# Tuning a nanobody against a Catenuloplanes flavin reductase

Target, flavin reductase from Catenuloplanes (possibly a single domain): MNDSRITSSDAGPPGVRHIPDSAWQCARCGSEWPCESYKRTALRDYRRNRVALAMLMATYLHRFARDRPAAECVRAGARFLGWCRTRRPGRAAW

Starting nanobody, numbered sequentially along the chain: QVQLVESGGGLVQAGGSLRLSCAASGFTFRIFGYGWYRQAPGKEREFVAAISASGGSAYYADSVKGRFTISRDNAKNTVYLQMNSLKPEDTAVYYCAVLSTVGDDDGDLKFYWGQGTQVTVSS

Predicted complex (target, then binder):
């Protein structure tokens, strides 16, 4: 991997998107994937079709869980799907 | 218990058309949306199309835009996929999916999957 660098926020290398690496961390920022930058962009782009967003994220969930024991997947639904609906957080802006 | 029954698959020549149906029953909570997925042998299951239960908004994977149309009949809890201009690369098992809330909570979503229906497109 010629570009294994992980950078904070959106200041990553050119051409590196917020996509999962082999460890399911964000290839650009190093956070758990889906990272906050990915989620923000996805919620904006799918603002009129959150069903489609959830259906797309289910593909990633299925891929994530394929080769893992069920015990490691207990929180995977929340991780991949739980943010796809608009929520009212106590402190966060929307 | 939630049940999803796909139908309408079959063998068709390239350039042909098929219409898939999926009847959904047994829901005790609000349906949020419907979708279609497909899985070719040896490949990952991939998203095809989705439609919201409330807004009539539809979304398609780039590979099927302009050829496939998702629609629904909420009175019958049925979703359809009209597939036109079929290509051999559309050959797959097609799965219906329903996204539903579990109770009245903000983050608890659940997918329900059908058994799949085989679509085979010959050249």
């Amino acid at each position: 991997m010629n570009d294994s660098r992980i950078t904070s926020s959106d200041a990553g290398p050119p051409g590196v998107r917020h996509i999962p690496d082999s460890a399911w961390q964000c290839a650009r920022c190093g956070s758990e994937w889906p990272c906050e930058s990915y989620k923000r962009t996805a919620l904006r782009d799918y603002r009129r079709n959150r069903v489609a967003l959830a259906m797309l994220m289910a593909t990633y969930l299925h891929r994530f869980a394929r080769d893992r024991p069920a015990a490691e997947c207990v929180r995977a639904g929340a991780r991949f799907l739980g943010w796809c609906r608009t929520r009212r957080p106590g402190r966060a802006a929307w | 218990q939630v049940q999803l029954v796909e139908s309408g698959g079959g063998l068709v020549q390239a350039g042909g058309s098929l219409r898939l149906s999926c009847a959904a029953s047994g829901f005790t909570f609000r349906i949020f949306g419907y979708g279609w997925y497909r899985q070719a042998p040896g490949k990952e299951r991939e998203f095809v199309a989705a439609i919201s239960a409330s807004g009539g908004s539809a979304y398609y994977a780039d590979s099927v835009k302009g050829r496939f149309t998702i629609s629904r009949d909420n009175a019958k809890n049925t979703v359809y996929l009209q597939m036109n201009s079929l290509k051999p690369e559309d050959t797959a098992v097609y799965y219906c999916a329903v996204l539903s809330t579990v109770g009245d909570d903000d983050g608890d979503l659940k997918f329900y999957w059908g058994q799949g229906t085989q679509v085979t497109v010959s050249s």

All structures here were modeled, and every verdict on binding is a prediction drawn from the modeled interface, not a measurement.

## 1. Y59->L/L109->P

The starting nanobody was the first baseline. Its Y59 (CDR2) hydrogen-bonded to target Y46 and packed against Y46 and A52, while L109 (CDR3) leaned on target R85. Predicted affinity decreased, and the candidate had no reliable pose. Leucine lacks tyrosine's hydroxyl and proline restricts the backbone, so either could have hurt.

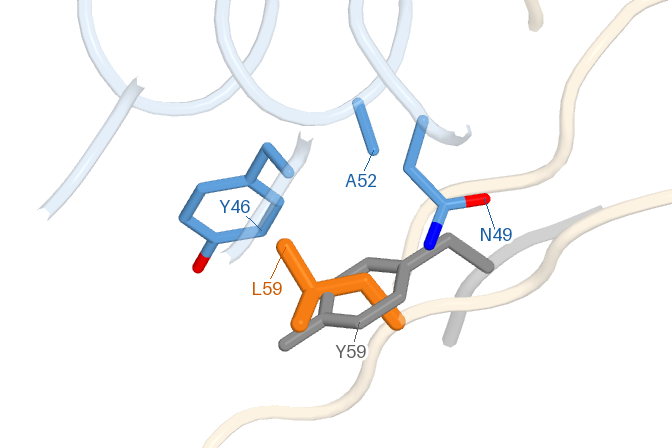
Y59->L beside target Y46, N49 and A52, with the old side chain gray, the new one orange and target residues blue. Each close-up shows one of several predicted models, with close polar atoms joined by dashes; a bond that most other predictions lack is treated as absent in the text.

## 2. G35->K/Y59->G

Binder G35 (CDR1) grazed target M55, and Y59 lay against target Y46 and A52. A large predicted loss followed, with the binding geometry uncertain. Removing the ring while putting a charge beside methionine plausibly disrupted nonpolar packing.

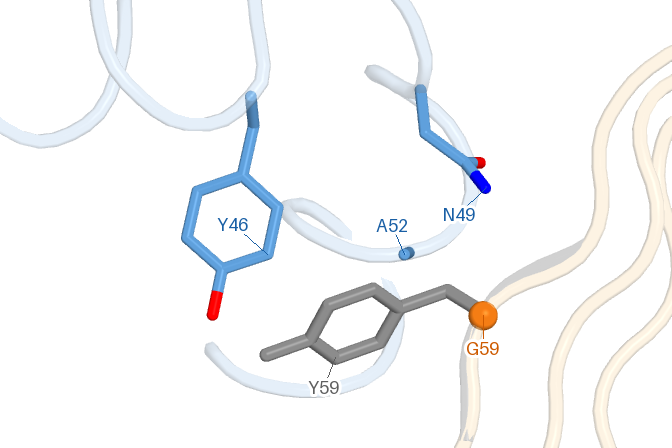
Y59->G near target Y46, N49 and A52, overlaid on the baseline pose.

## 3. G35->L/L109->K

Binder G35 sat at the edge of target M55, and L109 rested on target R85. Predicted affinity fell sharply, and no dependable pose emerged. Position 35 may lack room even for a hydrophobic side chain, and lysine could repel the arginine.

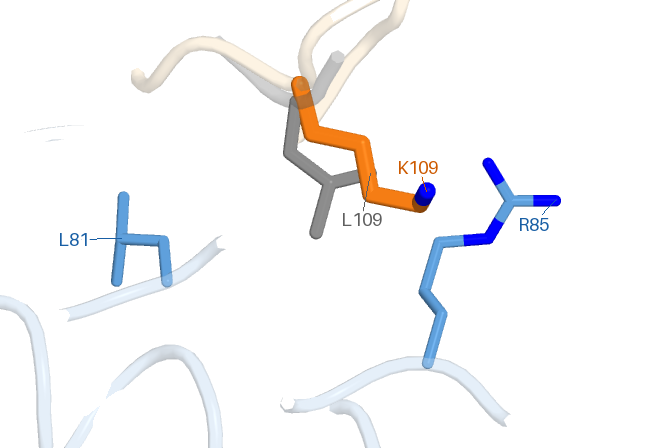
L109->K near target L81 and R85, overlaid on the baseline pose.

## 4. L99->Q/G107->S

In CDR3, L99 lightly touched target A54 and M55, and G107 brushed target G82 and R87. The pair brought a large predicted loss and an unresolved placement. A polar amide may suit that nonpolar patch poorly, or the loop may need glycine's flexibility.

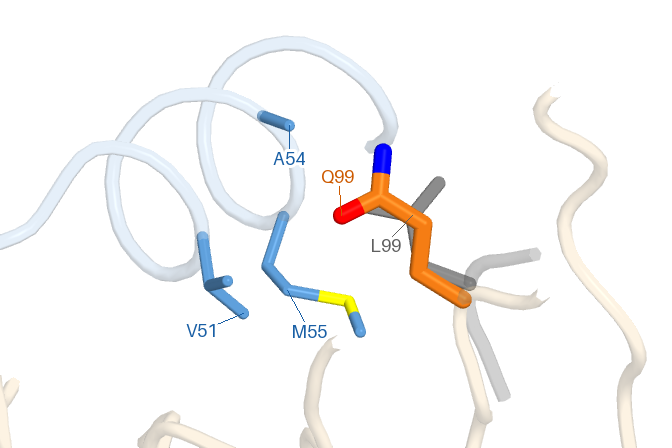
L99->Q beside target V51, A54 and M55.

## 5. D105->Y/D106->L

Both CDR3 aspartates faced target R85, D105 loosely and D106 through a backbone hydrogen bond. Predicted affinity dropped steeply, leaving no trustworthy pose. Stripping negative charge from a loop beside arginines may have weakened the attraction.

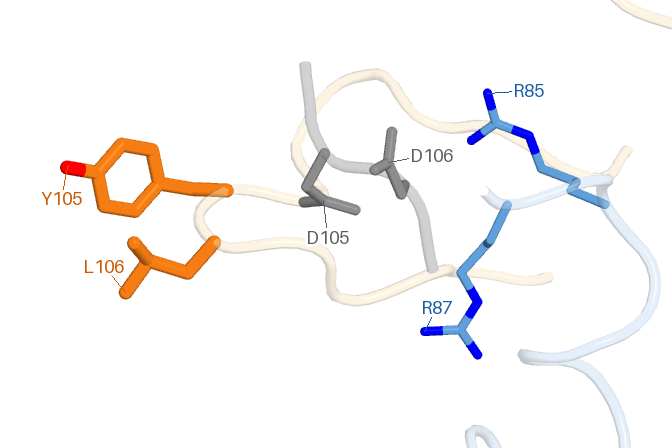
D105->Y/D106->L near target R85 and R87, overlaid on the baseline pose.

## 6. G35->W/T101->W

Binder G35 skimmed target M55, and T101 (CDR3) just reached target R85. The predicted loss was large and the pose doubtful. Crowding seems likely: lysine, leucine and tryptophan at 35 all fared badly, though each came with another change.

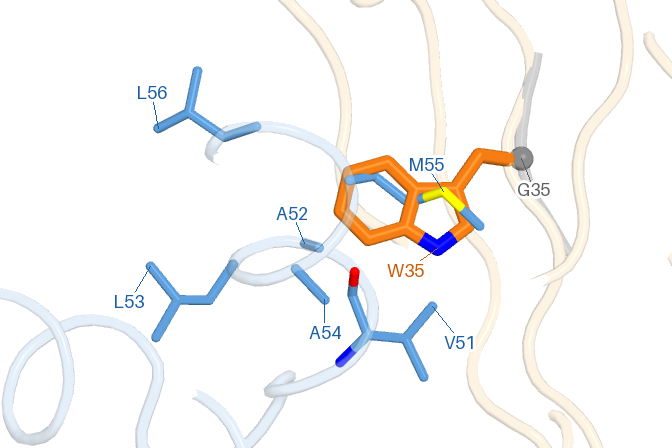
G35->W against target V51 through L56, overlaid on the baseline pose.

## 7. F32->L/S52->N

Binder F32 (CDR1) packed against target R85, while S52 (CDR2) hardly reached target V51. Predicted affinity increased, and both changes entered the baseline.

L32 now met target W94, N52 packed against target V51, and the binder's D106 backbone gained a hydrogen bond to W94. Leucine suits an indole face, and asparagine reaches slightly farther than serine. Either could explain the gain.

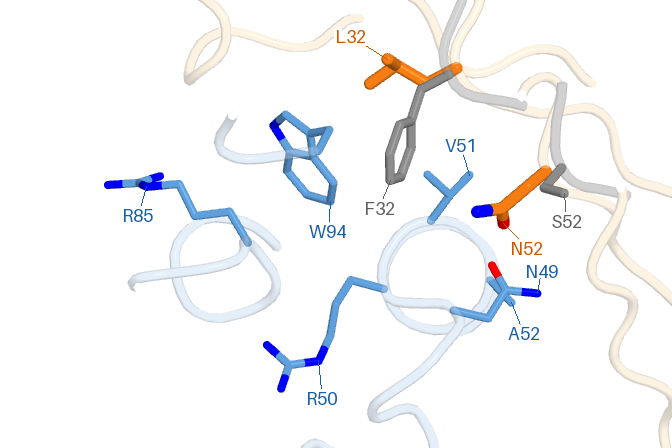
F32->L/S52->N with target N49, R50, V51, A52, R85 and W94.

## 8. N52->Y/F111->W

Binder N52 rested on target V51, and F111 (CDR3) covered target M55 and A58. This candidate showed a large predicted loss and could not be placed reliably. Both side chains grew, possibly beyond the space along the target helix.

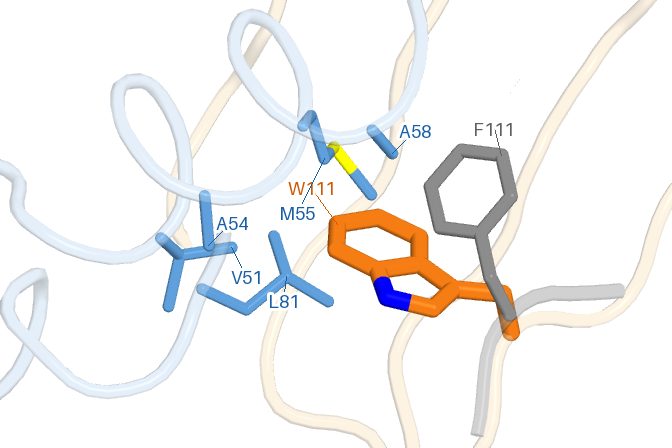
F111->W among target V51, A54, M55, A58 and L81.

## 9. L32->M/Y59->V

Binder L32 contacted target W94, and Y59 lay on target Y46 and A52. Predicted affinity went down.

M32 kept the W94 contact. V59 touched target N49 and A52 but no longer Y46, and framework F47 lost target L56. The missing aromatic ring looks the likelier cause.

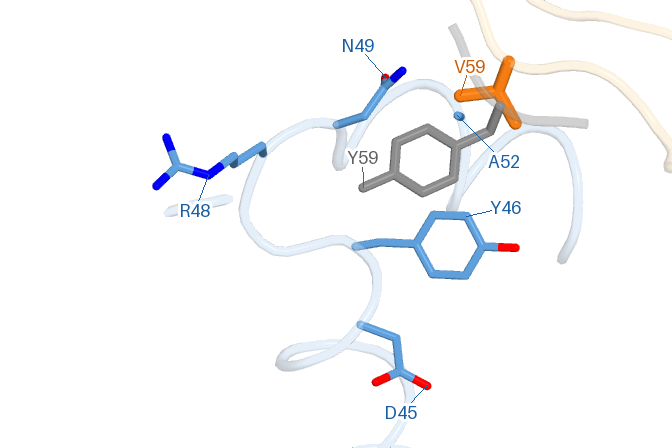
Y59->V near target D45, Y46, R48, N49 and A52.

## 10. N52->Y/Y59->E

Binder N52 met target V51, while Y59 spanned target Y46 and A52. The result was a predicted loss.

Y52 packed against target N49 and V51 and hydrogen-bonded to the target backbone at R50 and V51, but E59 retained only A52. Those additions apparently did not offset losing Y46, or carried a cost themselves.

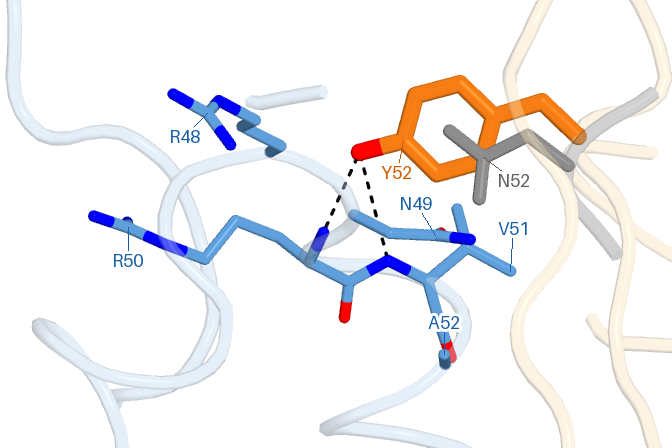
N52->Y beside target R48 through A52.

## 11. A58->P/F111->V

Binder A58 (CDR2) grazed target N49, and F111 packed against target M55 and A58. The pair gave a predicted gain and was carried forward.

P58 still only brushed N49, and V111 kept just target A58. Framework Y37 picked up target T59 and binder L99 settled against target V51 and A54, although D106 lost its hydrogen bond to W94. The smaller valine may have let its neighbors approach the helix, or proline may have steadied CDR2.

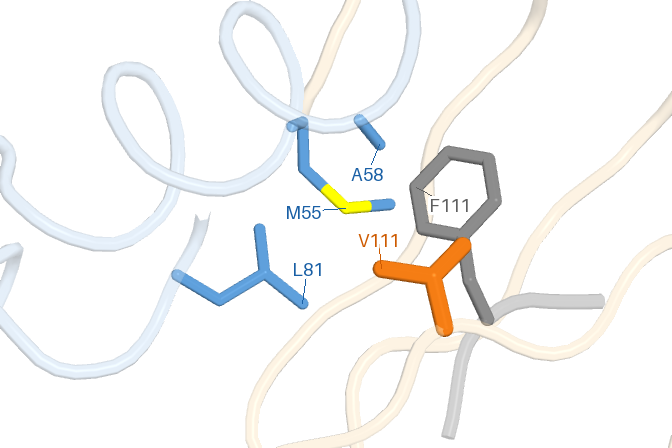
F111->V near target M55, A58 and L81.

## 12. A50->W/V111->I

Binder A50 (CDR2) fitted against target A52 and M55, and V111 against target A58. Predicted affinity decreased greatly, with no credible pose. Tryptophan in alanine's space is the obvious suspect, so this says little about isoleucine.

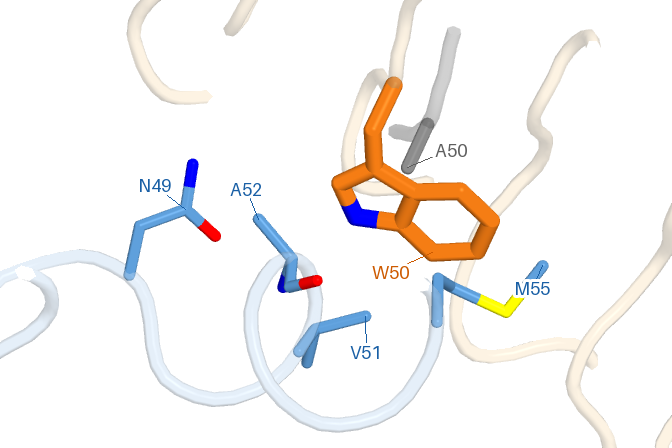
A50->W among target N49, V51, A52 and M55.

## 13. G33->E/S57->Q

Binder G33 (CDR1) lay just within reach of target V51 and M55, and S57 (CDR2) made a backbone hydrogen bond with target N49. A large predicted loss came with an uncertain pose. Burying glutamate against those nonpolar residues would probably be costly, though glutamine may have contributed.

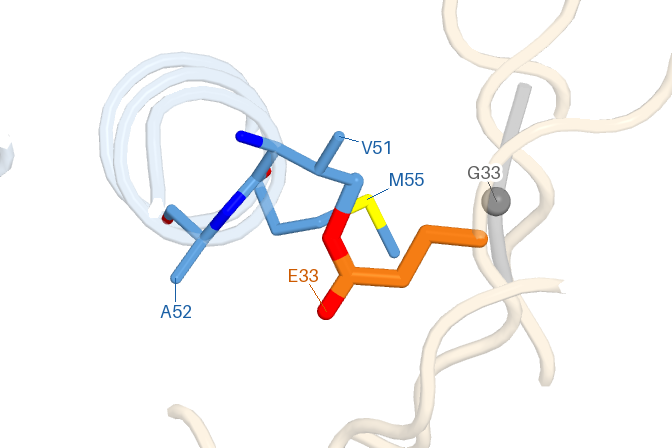
G33->E beside target V51, A52 and M55.

## 14. L99->R/G107->M

Binder L99 now nestled against target V51, A54 and M55, while G107 skirted target R85 and R87. Predicted affinity plunged, and the modeled placement was unreliable. As in candidate 4, a hydrophobic contact turned polar and a loop glycine disappeared, so the two explanations remain tangled.

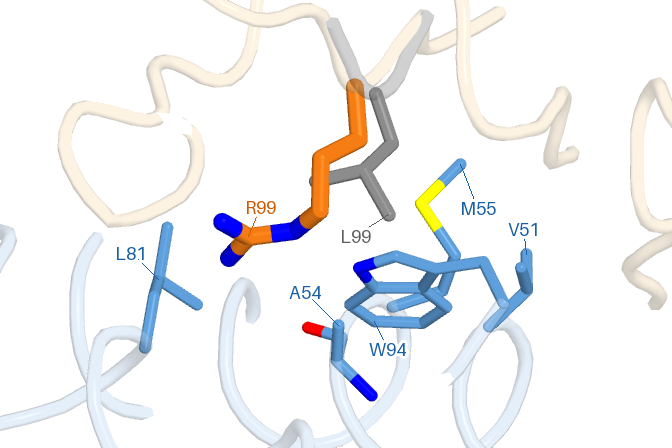
L99->R near target V51, A54, M55, L81 and W94, overlaid on the baseline pose.

## 15. I51->V/N52->Y

In CDR2, I51 barely reached target V51, whereas N52 packed against it. The predicted loss was large.

The binder's new valine stayed peripheral, while Y52 touched target N49 and V51 and hydrogen-bonded to the backbone of target R50. These contacts do not explain the drop, but every candidate carrying Y52 fell short of its baseline.

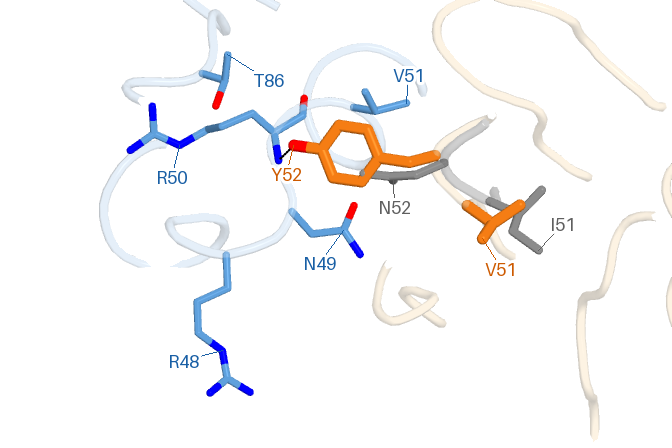
I51->V/N52->Y with target R48, N49, R50, V51 and T86.

## 16. L32->I/V111->W

Binder L32 leaned on target W94, and V111 on target A58. Predicted affinity declined sharply.

I32 kept W94, and W111 covered target M55 and A58. Binder D106 gained packing against target A93 and a backbone hydrogen bond to W94. However, binder Y37 lost target T59, L99 lost target V51, and framework W113 shifted from target A58 to H62. Bulk at 111 may have pushed its neighbors off the helix, undoing contacts gained in candidate 11.

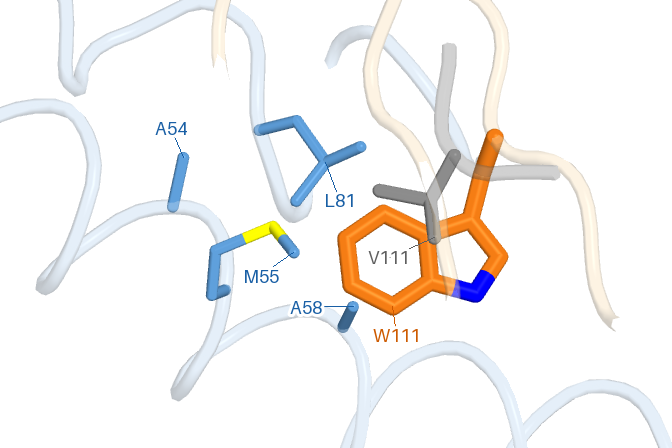
V111->W beside target A54, M55, A58 and L81.

## 17. S57->L/D106->E

Binder S57 had a backbone hydrogen bond with target N49, and D106 by now only brushed target R85 and R87. Predicted affinity rose, and both changes were kept.

L57 packed against N49 in place of that bond, while E106 remained marginal near R85. Binder Y59, L109 and W113 gained target L56, L81 and H62 respectively, though binder A50 lost target A52. Broader packing with the negative charge preserved may explain the gain, but neither change was tested alone.

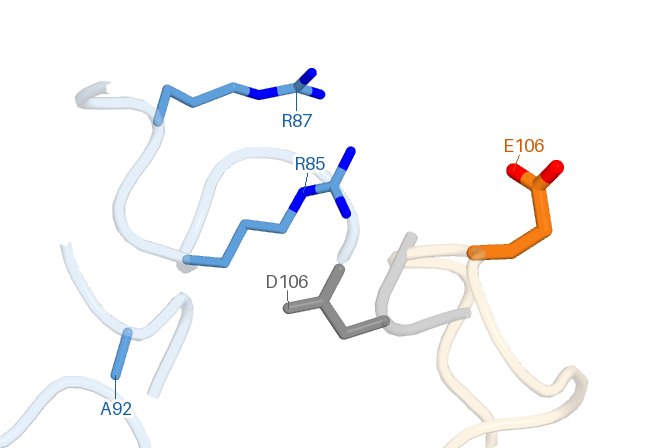
D106->E near target R85, R87 and A92.

## The resulting design

Candidate 17 was the best overall, with a confidently modeled interface and a large predicted gain over the start. It carried F32->L/S52->N/S57->L/A58->P/D106->E/F111->V.

Final nanobody: QVQLVESGGGLVQAGGSLRLSCAASGFTFRILGYGWYRQAPGKEREFVAAINASGGLPYYADSVKGRFTISRDNAKNTVYLQMNSLKPEDTAVYYCAVLSTVGDDEGDLKVYWGQGTQVTVSS

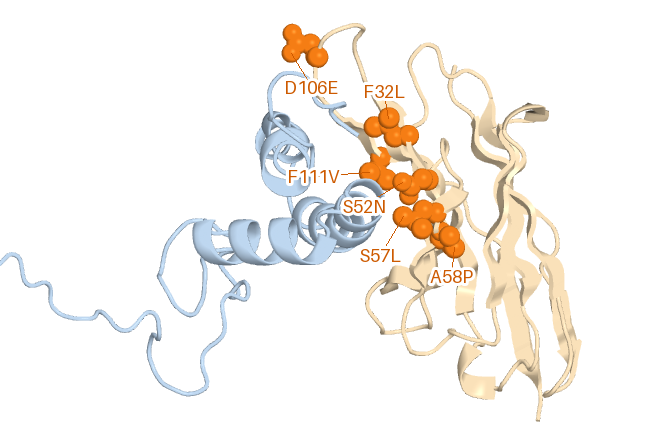
The final complex, target pale blue and binder pale orange, with side chains that differ from the start as orange spheres.

## What this target wants

The predictions favored close, mostly nonpolar packing along the target helix around M55. Binder Y37, F47, A50 and L99 surrounded that methionine, with Y37 also hydrogen-bonding to its backbone. Compact V111 and aromatic W113 covered target A58. Toward one end, tyrosine at binder 59 engaged target Y46, N52 met target V51, and L57 met target N49. Toward the other, framework R45 packed against target H62 and E44 formed a salt bridge with target R66. Binder leucines 32 and 109 covered target W94, and an acidic CDR3 appeared to suit the nearby arginines.

Since changes always came in pairs, single-position preferences remain inferences. The predictions favored keeping tyrosine at binder 59, glycine at 33, 35 and 107, and alanine at 50. They disfavored polar or charged side chains at 99, lysine or proline at 109, tyrosine at 52, tryptophan at 111, and removing both negative charges at 105 and 106.